# Minibinder edits against an ArnR1-like winged helix-turn-helix protein

The target is an ArnR1-like winged helix-turn-helix domain-containing protein from the TACK group.

Target sequence: MKKYRSKLKIMSDMLSIIASEGRAGPTKIMYGANLSHERLVRYLNELEERGLIKEVKVEERSFYELTDKGSSFLTELRKLEAFAKAFGVEL

Starting binder sequence: SNLAQKFFKLLFEALADFQNGKVFGPDVSVDEVVERLEEIKELGEELKKDEKYKFIVELLEENLKEVGEDAVKDGMENYGYSEEDGERILKVLN

Folding the sequences together gives this model.
């Protein structure tokens, strides 16, 4: 029995929030993806290091946007989630 | 590509089997479970050489490991899975 969301599902949720808003600040991502602050920082750093998101400063505030690579990655994740569902698997 | 499609199919079949308890019972060969997981592992290593797939495969392998470990624990606690058989599967998952 699965006790909590997989890292794949968490990252899919984070990227989906950013995609749906066009850009999203860290507080929006944290609450929308139901993350602790520590986990938020860790996964934002990883997504940024992998070139899937980029930080954009608007005045004093940080926002995140998907890169082209990030948009493609999210598209592939959604295809895989749909494919997994055909096997009765929720990722 | 054919490599990626084969990997995803085998991986999702394994995930489903773990989630539904199909890795237990008198009709299940632990040797076959281990062989299938070894094939998934080999395909995953090859697919990770392609930067397009590397991160996705890493995430899926982590998911398979977590689900498989929970299934083996459940099997040993609730379905009479031997410690020896469980350890064979856990070893391949790591």
């Amino acid at each position: 029995m699965k006790k909590y969301r997989s890292k794949l599902k968490i990252m899919s949720d984070m990227l989906s929030i950013i995609a749906s808003e066009g850009r999203a600040g860290p507080t929006k991502i944290m609450y929308g993806a139901n993350l602790s602050h520590e986990r938020l920082v860790r996964y934002l750093n990883e997504l940024e290091e992998r070139g899937l998101i980029k930080e954009v400063k608007v005045e004093e505030r940080s926002f995140y946007e998907l890169t082209d690579k990030g948009s493609s990655f999210l598209t592939e994740l959604r295809k895989l989630e749909a494919f997994a569902k055909a096997f009765g698997v929720e990722l | 590509s054919n490599l990626a499609q084969k990997f995803f199919k085998l991986l999702f079949e394994a995930l489903a089997d773990f989630q539904n308890g199909k890795v237990f019972g008198p009709d299940v060969s632990v040797d076959e479970v281990v062989e299938r997981l070894e094939e998934i592992k080999e395909l995953g290593e090859e697919l990770k050489k392609d930067e397009k797939y590397k991160f996705i495969v890493e995430l899926l392998e982590e998911n398979l490991k977590e689900v498989g470990e929970d299934a083996v624990k459940d099997g040993m606690e609730n379905y009479g899975y031997s410690e020896e058989d469980g350890e064979r599967i856990l070893k391949v998952l790591n």

All structures and outcomes here are computed predictions about the binding interface, not measurements.

## 1. F55L+I56F

How is F55L+I56F predicted to affect complex formation with the target?

Complex formation is predicted to be about the same, so the starting binder remains the parent sequence. On the binder's third helix, the smaller Leu55 keeps target Arg50, Leu52 and Phe73 but loses Met11 and Glu46. The larger Phe56 beside it adds target Glu76 and Leu77. Both positions stay hydrophobic, and the gains may offset the losses.

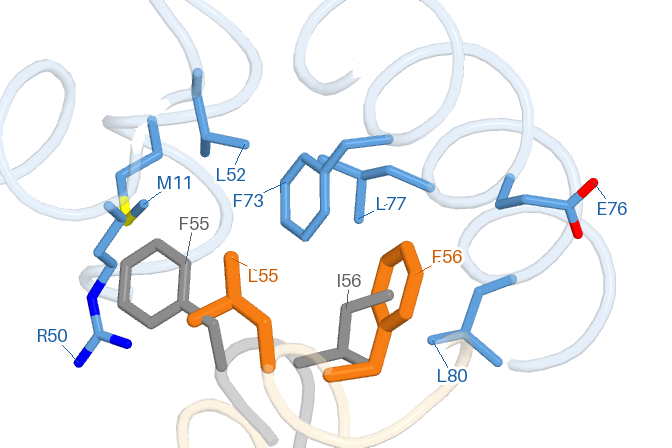
F55L+I56F, with old side chains gray, new ones orange, and target residues including Arg50, Phe73 and Leu80 blue. Each close-up shows one of several predicted models, with close polar atoms joined by dashes; some don't hold up in repeat predictions, and the text doesn't count them.

## 2. Q5M+Q19I+E61M

Does Q5M+Q19I+E61M undermine what the parent sequence already does well?

No, it is predicted to build on it, and this variant becomes the parent sequence. On the binder's first helix, Met5 reaches target Phe83, whereas Gln5 has no steady partner. Binder Ile19 gives up glutamine's faint touch on target Gly88, Val89 and Glu90, and position 61 stays uninvolved. Binder Lys52 also gains a salt bridge to target Glu76. Methionine suits an aromatic neighbour, but no edit is tested alone.

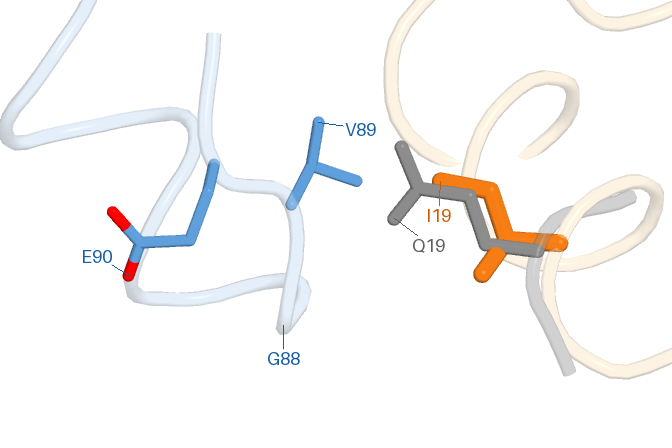
Q19I beside target Gly88, Val89 and Glu90.

## 3. I56K+L59E+D70N

Would I56K+L59E+D70N help or hurt the interaction with the target?

It is predicted to hurt badly, and the edits are dropped. In the parent sequence, Ile56 lies against target Phe73 and Leu80, Leu59 meets target Lys7, Leu8 and Met11, and Asp70 has no steady partner. The variant cannot be placed reliably on the target, so its contacts are unknown. Burying charges in this largely hydrophobic patch is a plausible cause.

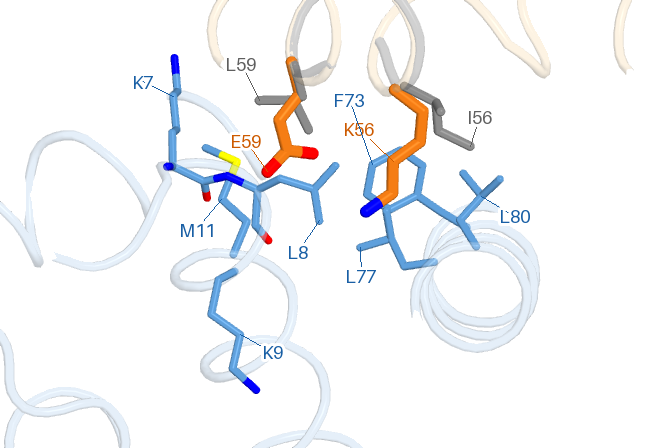
I56K+L59E overlaid on the parent's pose, near target Leu8, Met11, Phe73 and Leu80.

## 4. E13D+L59T+D70M

Would E13D+L59T+D70M hurt how this binder sticks to the target?

Yes, a large loss is predicted, so the parent sequence stays. Binder Thr59, shorter and more polar than leucine, keeps target Lys7 and Leu8 but loses Met11. Nearby, binder Ile56 and Leu60 lose target Leu80 and Leu91, respectively. Binder Asp13 still meets target Phe87, and Met70 picks up target Met1, apparently too little to offset the thinner packing.

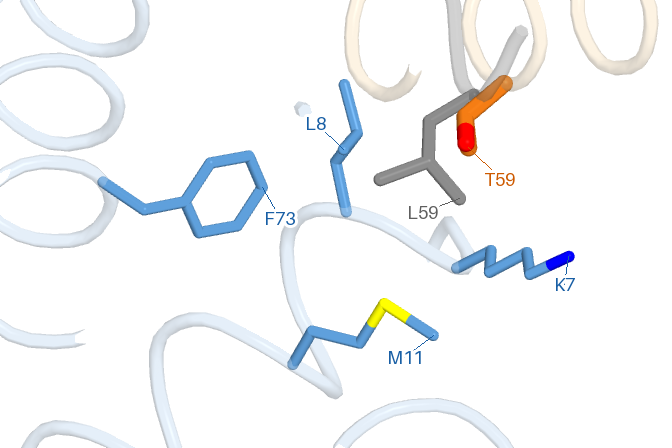
L59T with target Lys7, Leu8, Met11 and Phe73.

## 5. M5K+E13N+L60E

Hypothetically, would M5K+E13N+L60E make this binder worse or better at binding the target?

Much worse, by prediction, and the variant is set aside. Binder Lys5 only grazes target Phe83, where methionine rests, while Asn13 keeps target Phe87. Binder Glu60 retains target Leu8 but loses Leu91, and neighbouring Leu59 loses target Met11. Charges probably suit these nonpolar surfaces poorly, though the edits' effects cannot be separated.

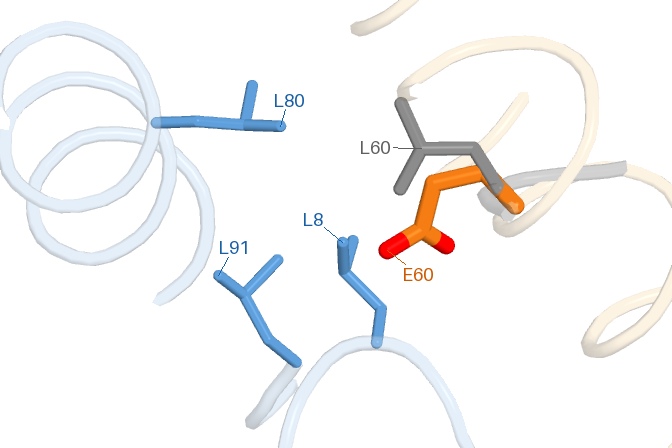
L60E among target Leu8, Leu80 and Leu91.

## 6. K52R+L59I

What is the expected effect of K52R+L59I on complex formation?

Complex formation is predicted to be strongly disfavoured, and neither edit is kept. Binder Arg52 preserves lysine's charge but loses the salt bridge to target Glu76. Binder Ile59 keeps target Leu8 and trades Lys7 and Met11 for Phe73, while Leu60 loses target Leu91. Isoleucine branches closer to the backbone than leucine, so shape may matter here as well as hydrophobicity.

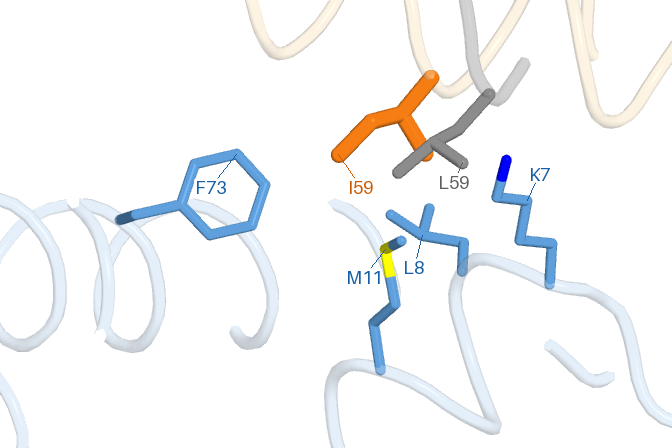
L59I facing target Lys7, Leu8, Met11 and Phe73.

## 7. L15M+N63V

Does L15M+N63V undermine the parent sequence's hold on the target?

No, it is predicted to strengthen it, and both edits join the parent sequence. Binder Met15 keeps leucine's contact with target Val89 and extends to Leu91, while Ile19 now also meets that valine. Binder Val63 exchanges asparagine's hydrogen bond to target Lys2 for packing against Leu8. The added nonpolar contact seems to outweigh the losses, which include binder Phe12's contact with target Leu80 and binder Lys52's salt bridge.

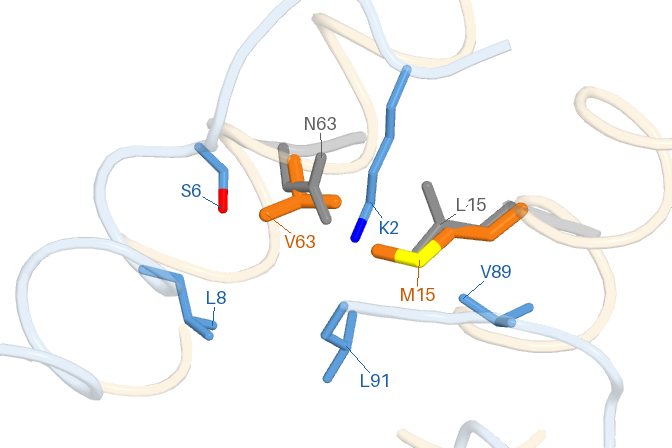
L15M+N63V with target Lys2, Ser6, Leu8, Val89 and Leu91.

## 8. M5L+F12L+E13K

Would M5L+F12L+E13K help or hurt the interaction?

It is expected to hurt, so the parent sequence stands. Binder Leu5 still meets target Phe83. Binder Leu12 keeps target Phe83, Ala84 and Phe87 but swaps Leu91 for Val89, and Lys13 only brushes target Phe87, against which glutamate packs. Removing an aromatic ring beside the target's phenylalanines may contribute, as may the looser contact at position 13.

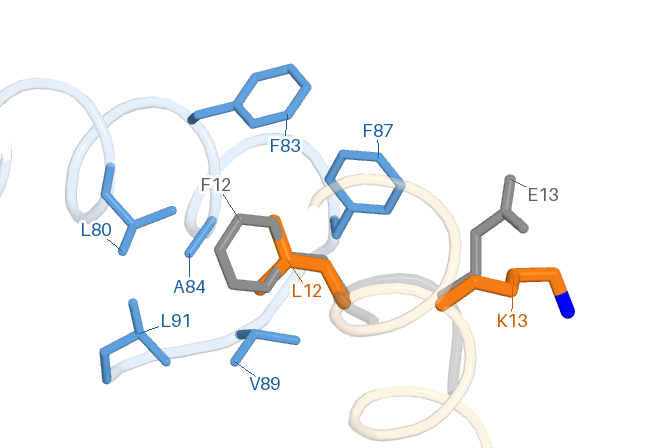
F12L+E13K near target Phe83, Ala84, Phe87, Val89 and Leu91.

## 9. F55Y+I56V+L59V

Would F55Y+I56V+L59V hurt how the binder sticks?

Yes, it is predicted to hurt severely, and the edits are discarded. Binder Tyr55 hydrogen-bonds to target Lys69 and keeps Phe73, but leaves Met11, Glu46, Arg50 and Leu52. Binder Val56 loses target Phe73, and Val59 trades target Lys7 for Met11 and Phe73. Binder Glu62 pairs with target Lys7 but also nears the like-charged Glu46. The altered ring contacts and shorter side chains plausibly spoil the helix's fit.

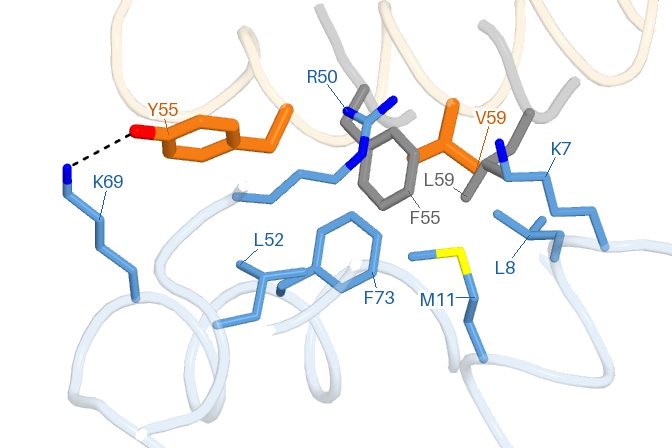
F55Y+L59V with target residues including Leu8, Met11, Arg50, Lys69 and Phe73.

## 10. F12I+V63A

Would F12I+V63A make for a worse binder or a better one?

A far worse one is predicted, leaving the parent sequence unchanged. Binder Ile12 keeps phenylalanine's partners and adds target Val89, although binder Lys9 loses target Phe87. Binder Ala63 gives up target Leu8 and merely skims Ser6. These modest changes do not fully explain so large a drop, but losing both the flat ring and valine's bulk may loosen the packing.

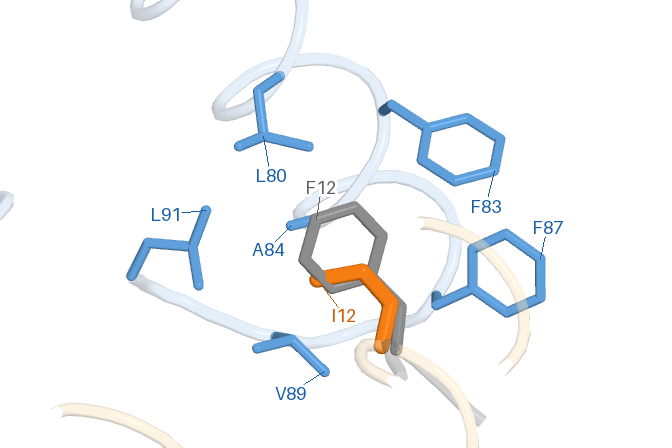
F12I amid target Phe83, Ala84, Phe87, Val89 and Leu91.

## 11. F12Y+E58D+L60N

What should F12Y+E58D+L60N do to complex formation?

It is predicted to leave complex formation essentially unaffected, and the parent sequence is retained. Binder Tyr12 preserves the ring and its contacts with target Phe83, Ala84, Phe87 and Leu91. The binder's shorter Asp58 loses the salt bridge to target Arg50, and Asn60 only brushes leucine's partners, target Leu8 and Leu91. New contacts may compensate: binder Ile56 reaches target Glu76 and Leu77, and Leu59 reaches target Phe73.

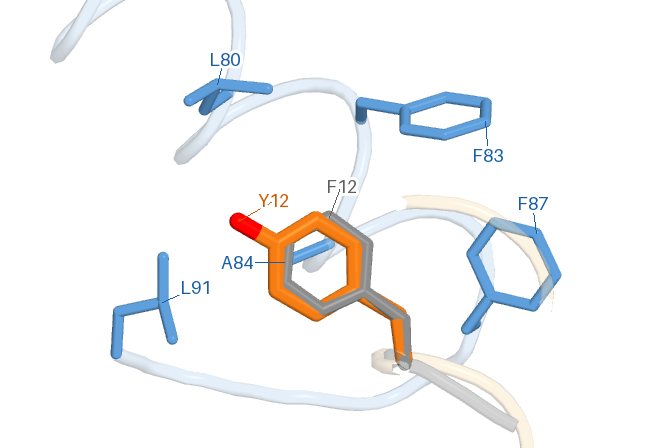
F12Y beside target Leu80, Phe83, Ala84, Phe87 and Leu91.

## 12. K52F+E66V

Does K52F+E66V undermine what the parent sequence does well?

No, it is predicted to keep pace, though it is not carried forward. Binder Phe52 lies against target Glu76, as lysine does, and adds Ser72. Binder Val66 loses glutamate's marginal contact with target Ser6. Both positions appear peripheral, and their polar neighbours probably offer hydrophobic side chains little reward.

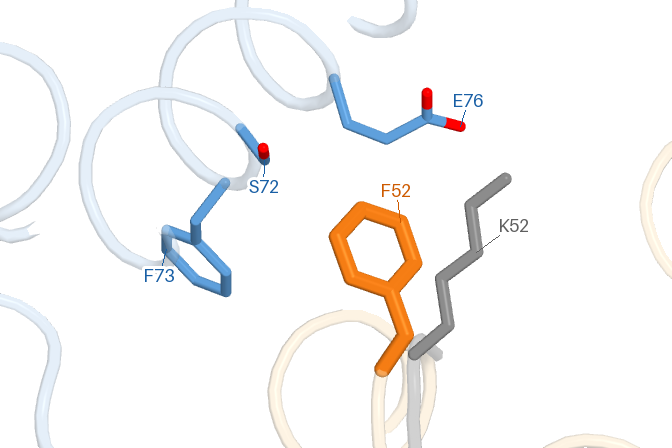
K52F next to target Ser72, Phe73 and Glu76.

## 13. F12V+F55N

Would F12V+F55N help or hurt the interaction with the target?

It is predicted to hurt greatly, so both phenylalanines stay. Binder Val12 trades target Leu91 for Val89, while binder Met5 and Phe8 lose target Phe83 and binder Lys9 loses target Phe87. Binder Asn55 hydrogen-bonds to target Arg50 but gives up Met11, Glu46 and Leu52. The new bond and some added packing nearby seem a poor exchange for large hydrophobic side chains on both helices.

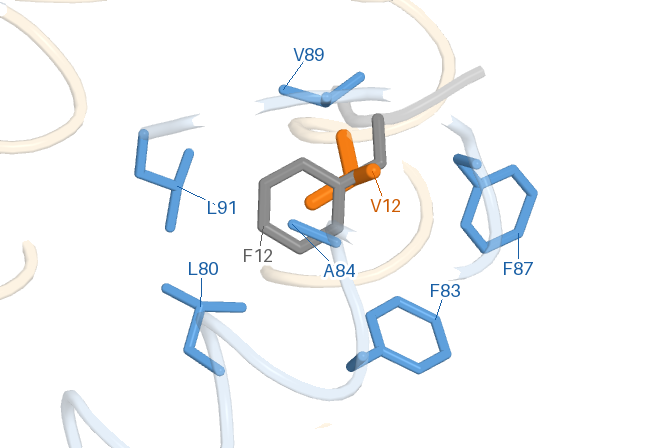
F12V with target residues including Phe83, Phe87, Val89 and Leu91.

## 14. F55M+L59Y+L60M

Would F55M+L59Y+L60M hurt how this binder sticks to the target?

Yes, predicted binding falls sharply, and the variant is dropped. Binder Tyr59 adds target Met11, Glu46 and Phe73 to Lys7 and Leu8, and hydrogen-bonds to Glu46 and Arg50. Binder Met55 loses target Met11 and Glu46 while gaining Lys69, and Met60 adds target Leu80. The richer contacts do not explain the outcome, though tyrosine may fit awkwardly in a space suited to leucine.

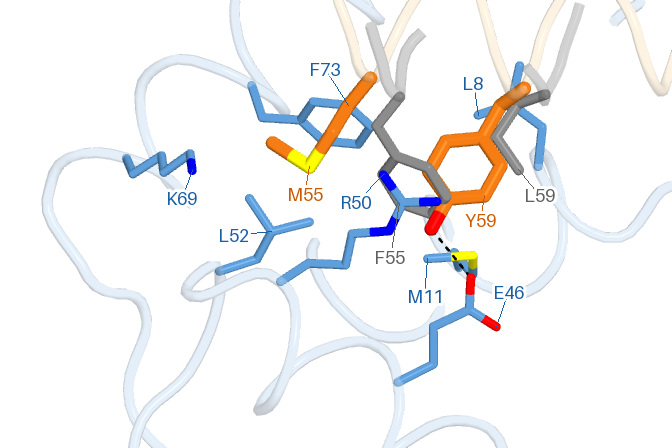
F55M+L59Y near target Met11, Glu46, Arg50, Lys69 and Phe73.

## 15. E13I+L59W

Hypothetically, would E13I+L59W make binding worse or better?

Far worse, according to the prediction, so the parent sequence holds. Binder Ile13 keeps target Phe87. Binder Trp59 retains target Leu8, loses Lys7 and reaches Met11, Leu47 and Phe73. Meanwhile, binder Phe55, Met15 and Ile19 lose target Met11, Leu91 and Val89, respectively. The bulky ring may make its contacts at the expense of the wider fit.

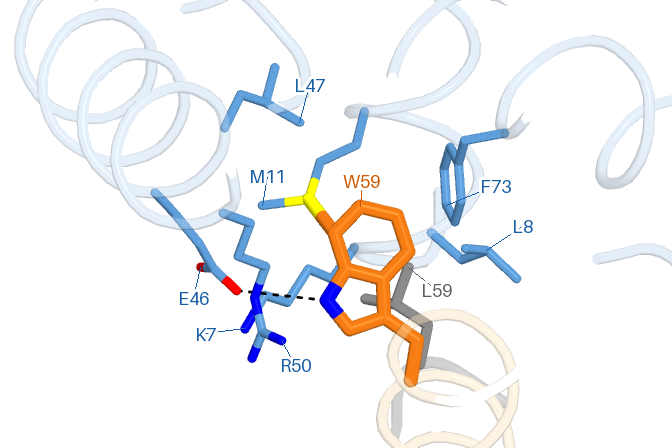
L59W among target residues including Leu8, Met11, Leu47 and Phe73.

## 16. F55E+E58W+L60I

How is complex formation expected to respond to F55E+E58W+L60I?

It is predicted to be disfavoured, and the edits are not kept. Binder Glu55 forms salt bridges with target Arg50 and Lys69 but loses Met11, Glu46 and Leu52. Binder Trp58 replaces glutamate's salt bridge with packing against target Met11 and Arg50, and Ile60 trades target Leu8 for Leu80. Pairing charges means stripping water from them, which may be why the new bridges do not repay the lost ring.

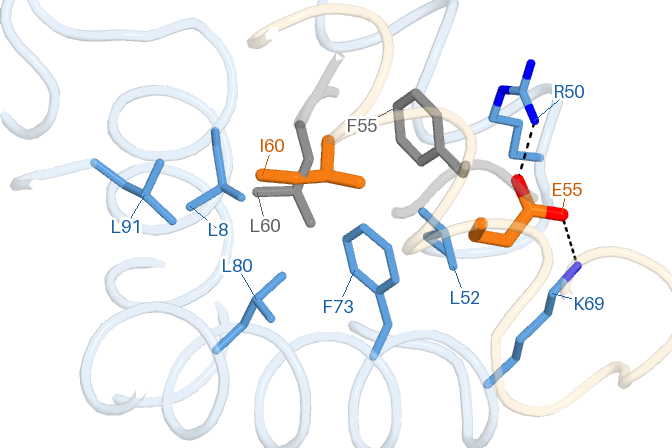
F55E+L60I with target Leu8, Arg50, Lys69, Phe73, Leu80 and Leu91.

## 17. K52Y+L59Q

Does K52Y+L59Q undermine the parent sequence's fit to the target?

Yes, it is predicted to undermine it badly, and the variant is set aside. Binder Tyr52 adds a hydrogen bond to lysine's partner, target Glu76. Binder Gln59 still meets target Lys7 and Leu8, but Phe55 loses target Glu46 and Leu52, and Met15 loses target Leu91. Since another aromatic residue is tolerated at binder position 52, the polar amide at 59 is the likelier cause.

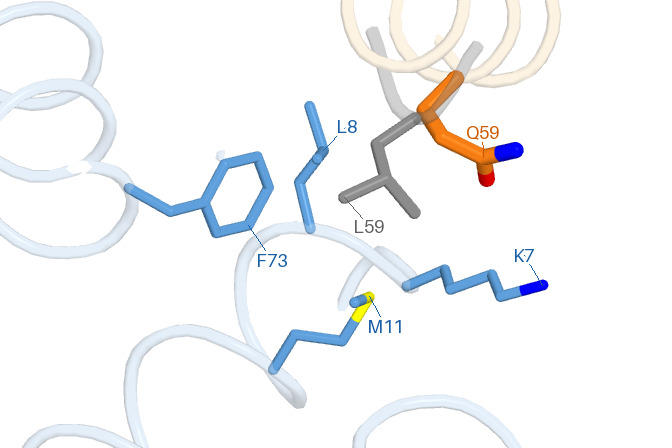
L59Q beside target Lys7, Leu8, Met11 and Phe73.

## 18. E13M+L59T+E66M

Would E13M+L59T+E66M help or hurt the interaction?

It is expected to hurt a great deal, and the parent sequence stays. Binder Met13 keeps target Phe87, and Met66 loses only a faint touch on target Ser6. Binder Thr59 retains target Lys7 and Leu8, yet Met15 and Ile19 slip off target Leu91 and Val89, respectively. As in variant 4, threonine accompanies losses elsewhere, suggesting that leucine helps seat the whole binder.

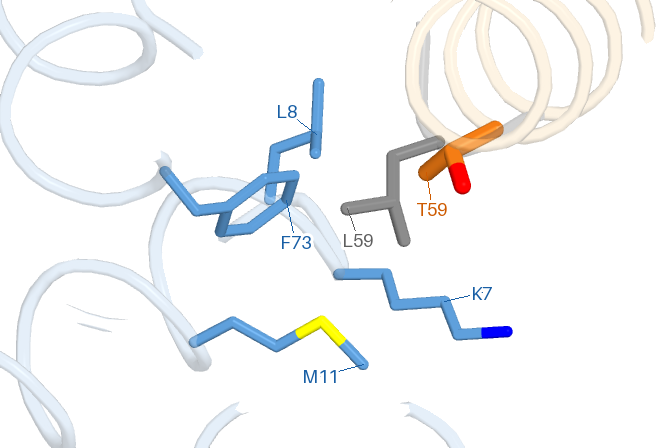
L59T facing target Lys7, Leu8, Met11 and Phe73.

## 19. M15H+I19V+E58K

Would M15H+I19V+E58K hurt how the binder sticks?

Yes, it is predicted to hurt, and the edits are dropped. At binder position 58, lysine replaces the salt bridge to target Arg50 with a positive charge near both Arg50 and Lys7. Binder His15 loses target Leu91, and the shorter Val19 loses target Val89. Repulsion and reduced packing on the target's terminal loop could both contribute.

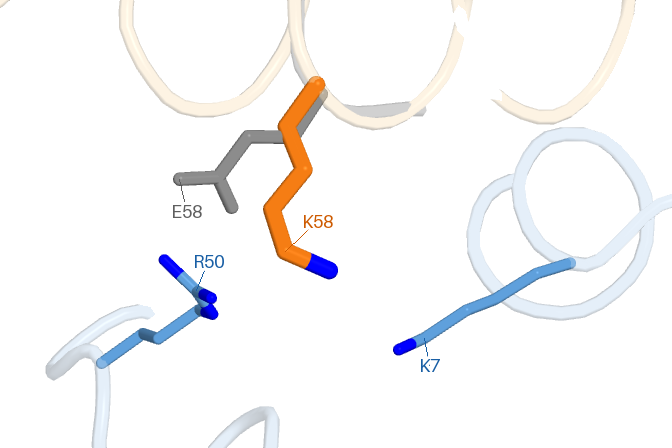
E58K near target Lys7 and Arg50.

## The resulting design and what the target favours

The best design carries Q5M+L15M+Q19I+E61M+N63V, from variants 2 and 7. It is predicted to bind better than the starting binder, and its interface is modelled with confidence.

Final binder sequence: SNLAMKFFKLLFEAMADFINGKVFGPDVSVDEVVERLEEIKELGEELKKDEKYKFIVELLMEVLKEVGEDAVKDGMENYGYSEEDGERILKVLN

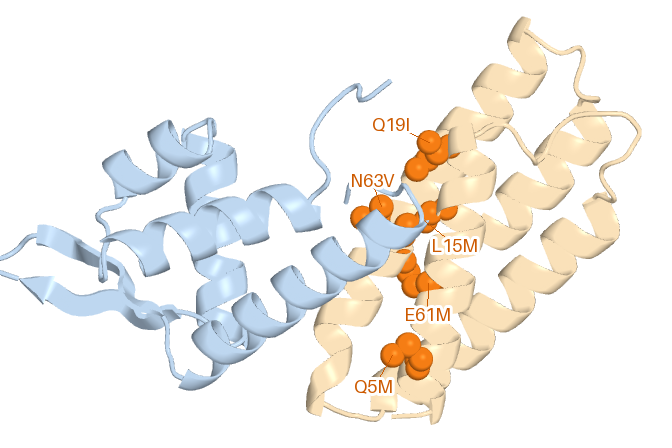
The final complex, with the target pale blue, the binder pale orange and side chains that differ from the start as orange spheres.

The predictions favour a mostly hydrophobic face spanning the binder's first and third helices. Because every variant combines edits, preferences at single positions are inferences.

On the first helix, they favour an aromatic residue at position 12, phenylalanine or tyrosine, against target Phe83, Ala84, Phe87 and Leu91. Binder Met5 and Phe8 add cover for target Phe83, while the binder's nonpolar Met15 and Ile19 reach the target loop around Val89. Binder Glu13 is safest kept, since every variant replacing it fares worse, although other edits could explain that.

On the third helix, the clearest preference is leucine at position 59, against target Lys7 and Leu8. Every variant replacing it fares far worse, whether the substitute is smaller, larger, polar or just differently branched. Binder positions 55 and 56 favour hydrophobic side chains around target Phe73, and valine suits position 63 beside target Leu8. Binder Glu58 complements target Arg50, although that salt bridge appears dispensable. Binder Leu60 can give way to asparagine in one combination, and positions 52 and 66 allow some variation.

The predictions argue against charges at binder positions 5, 55, 56, 59 and 60, a positive charge at 58, and aliphatic replacements for the ring at 12. They also discourage giving up well-fitted hydrophobic packing for an extra hydrogen bond or salt bridge.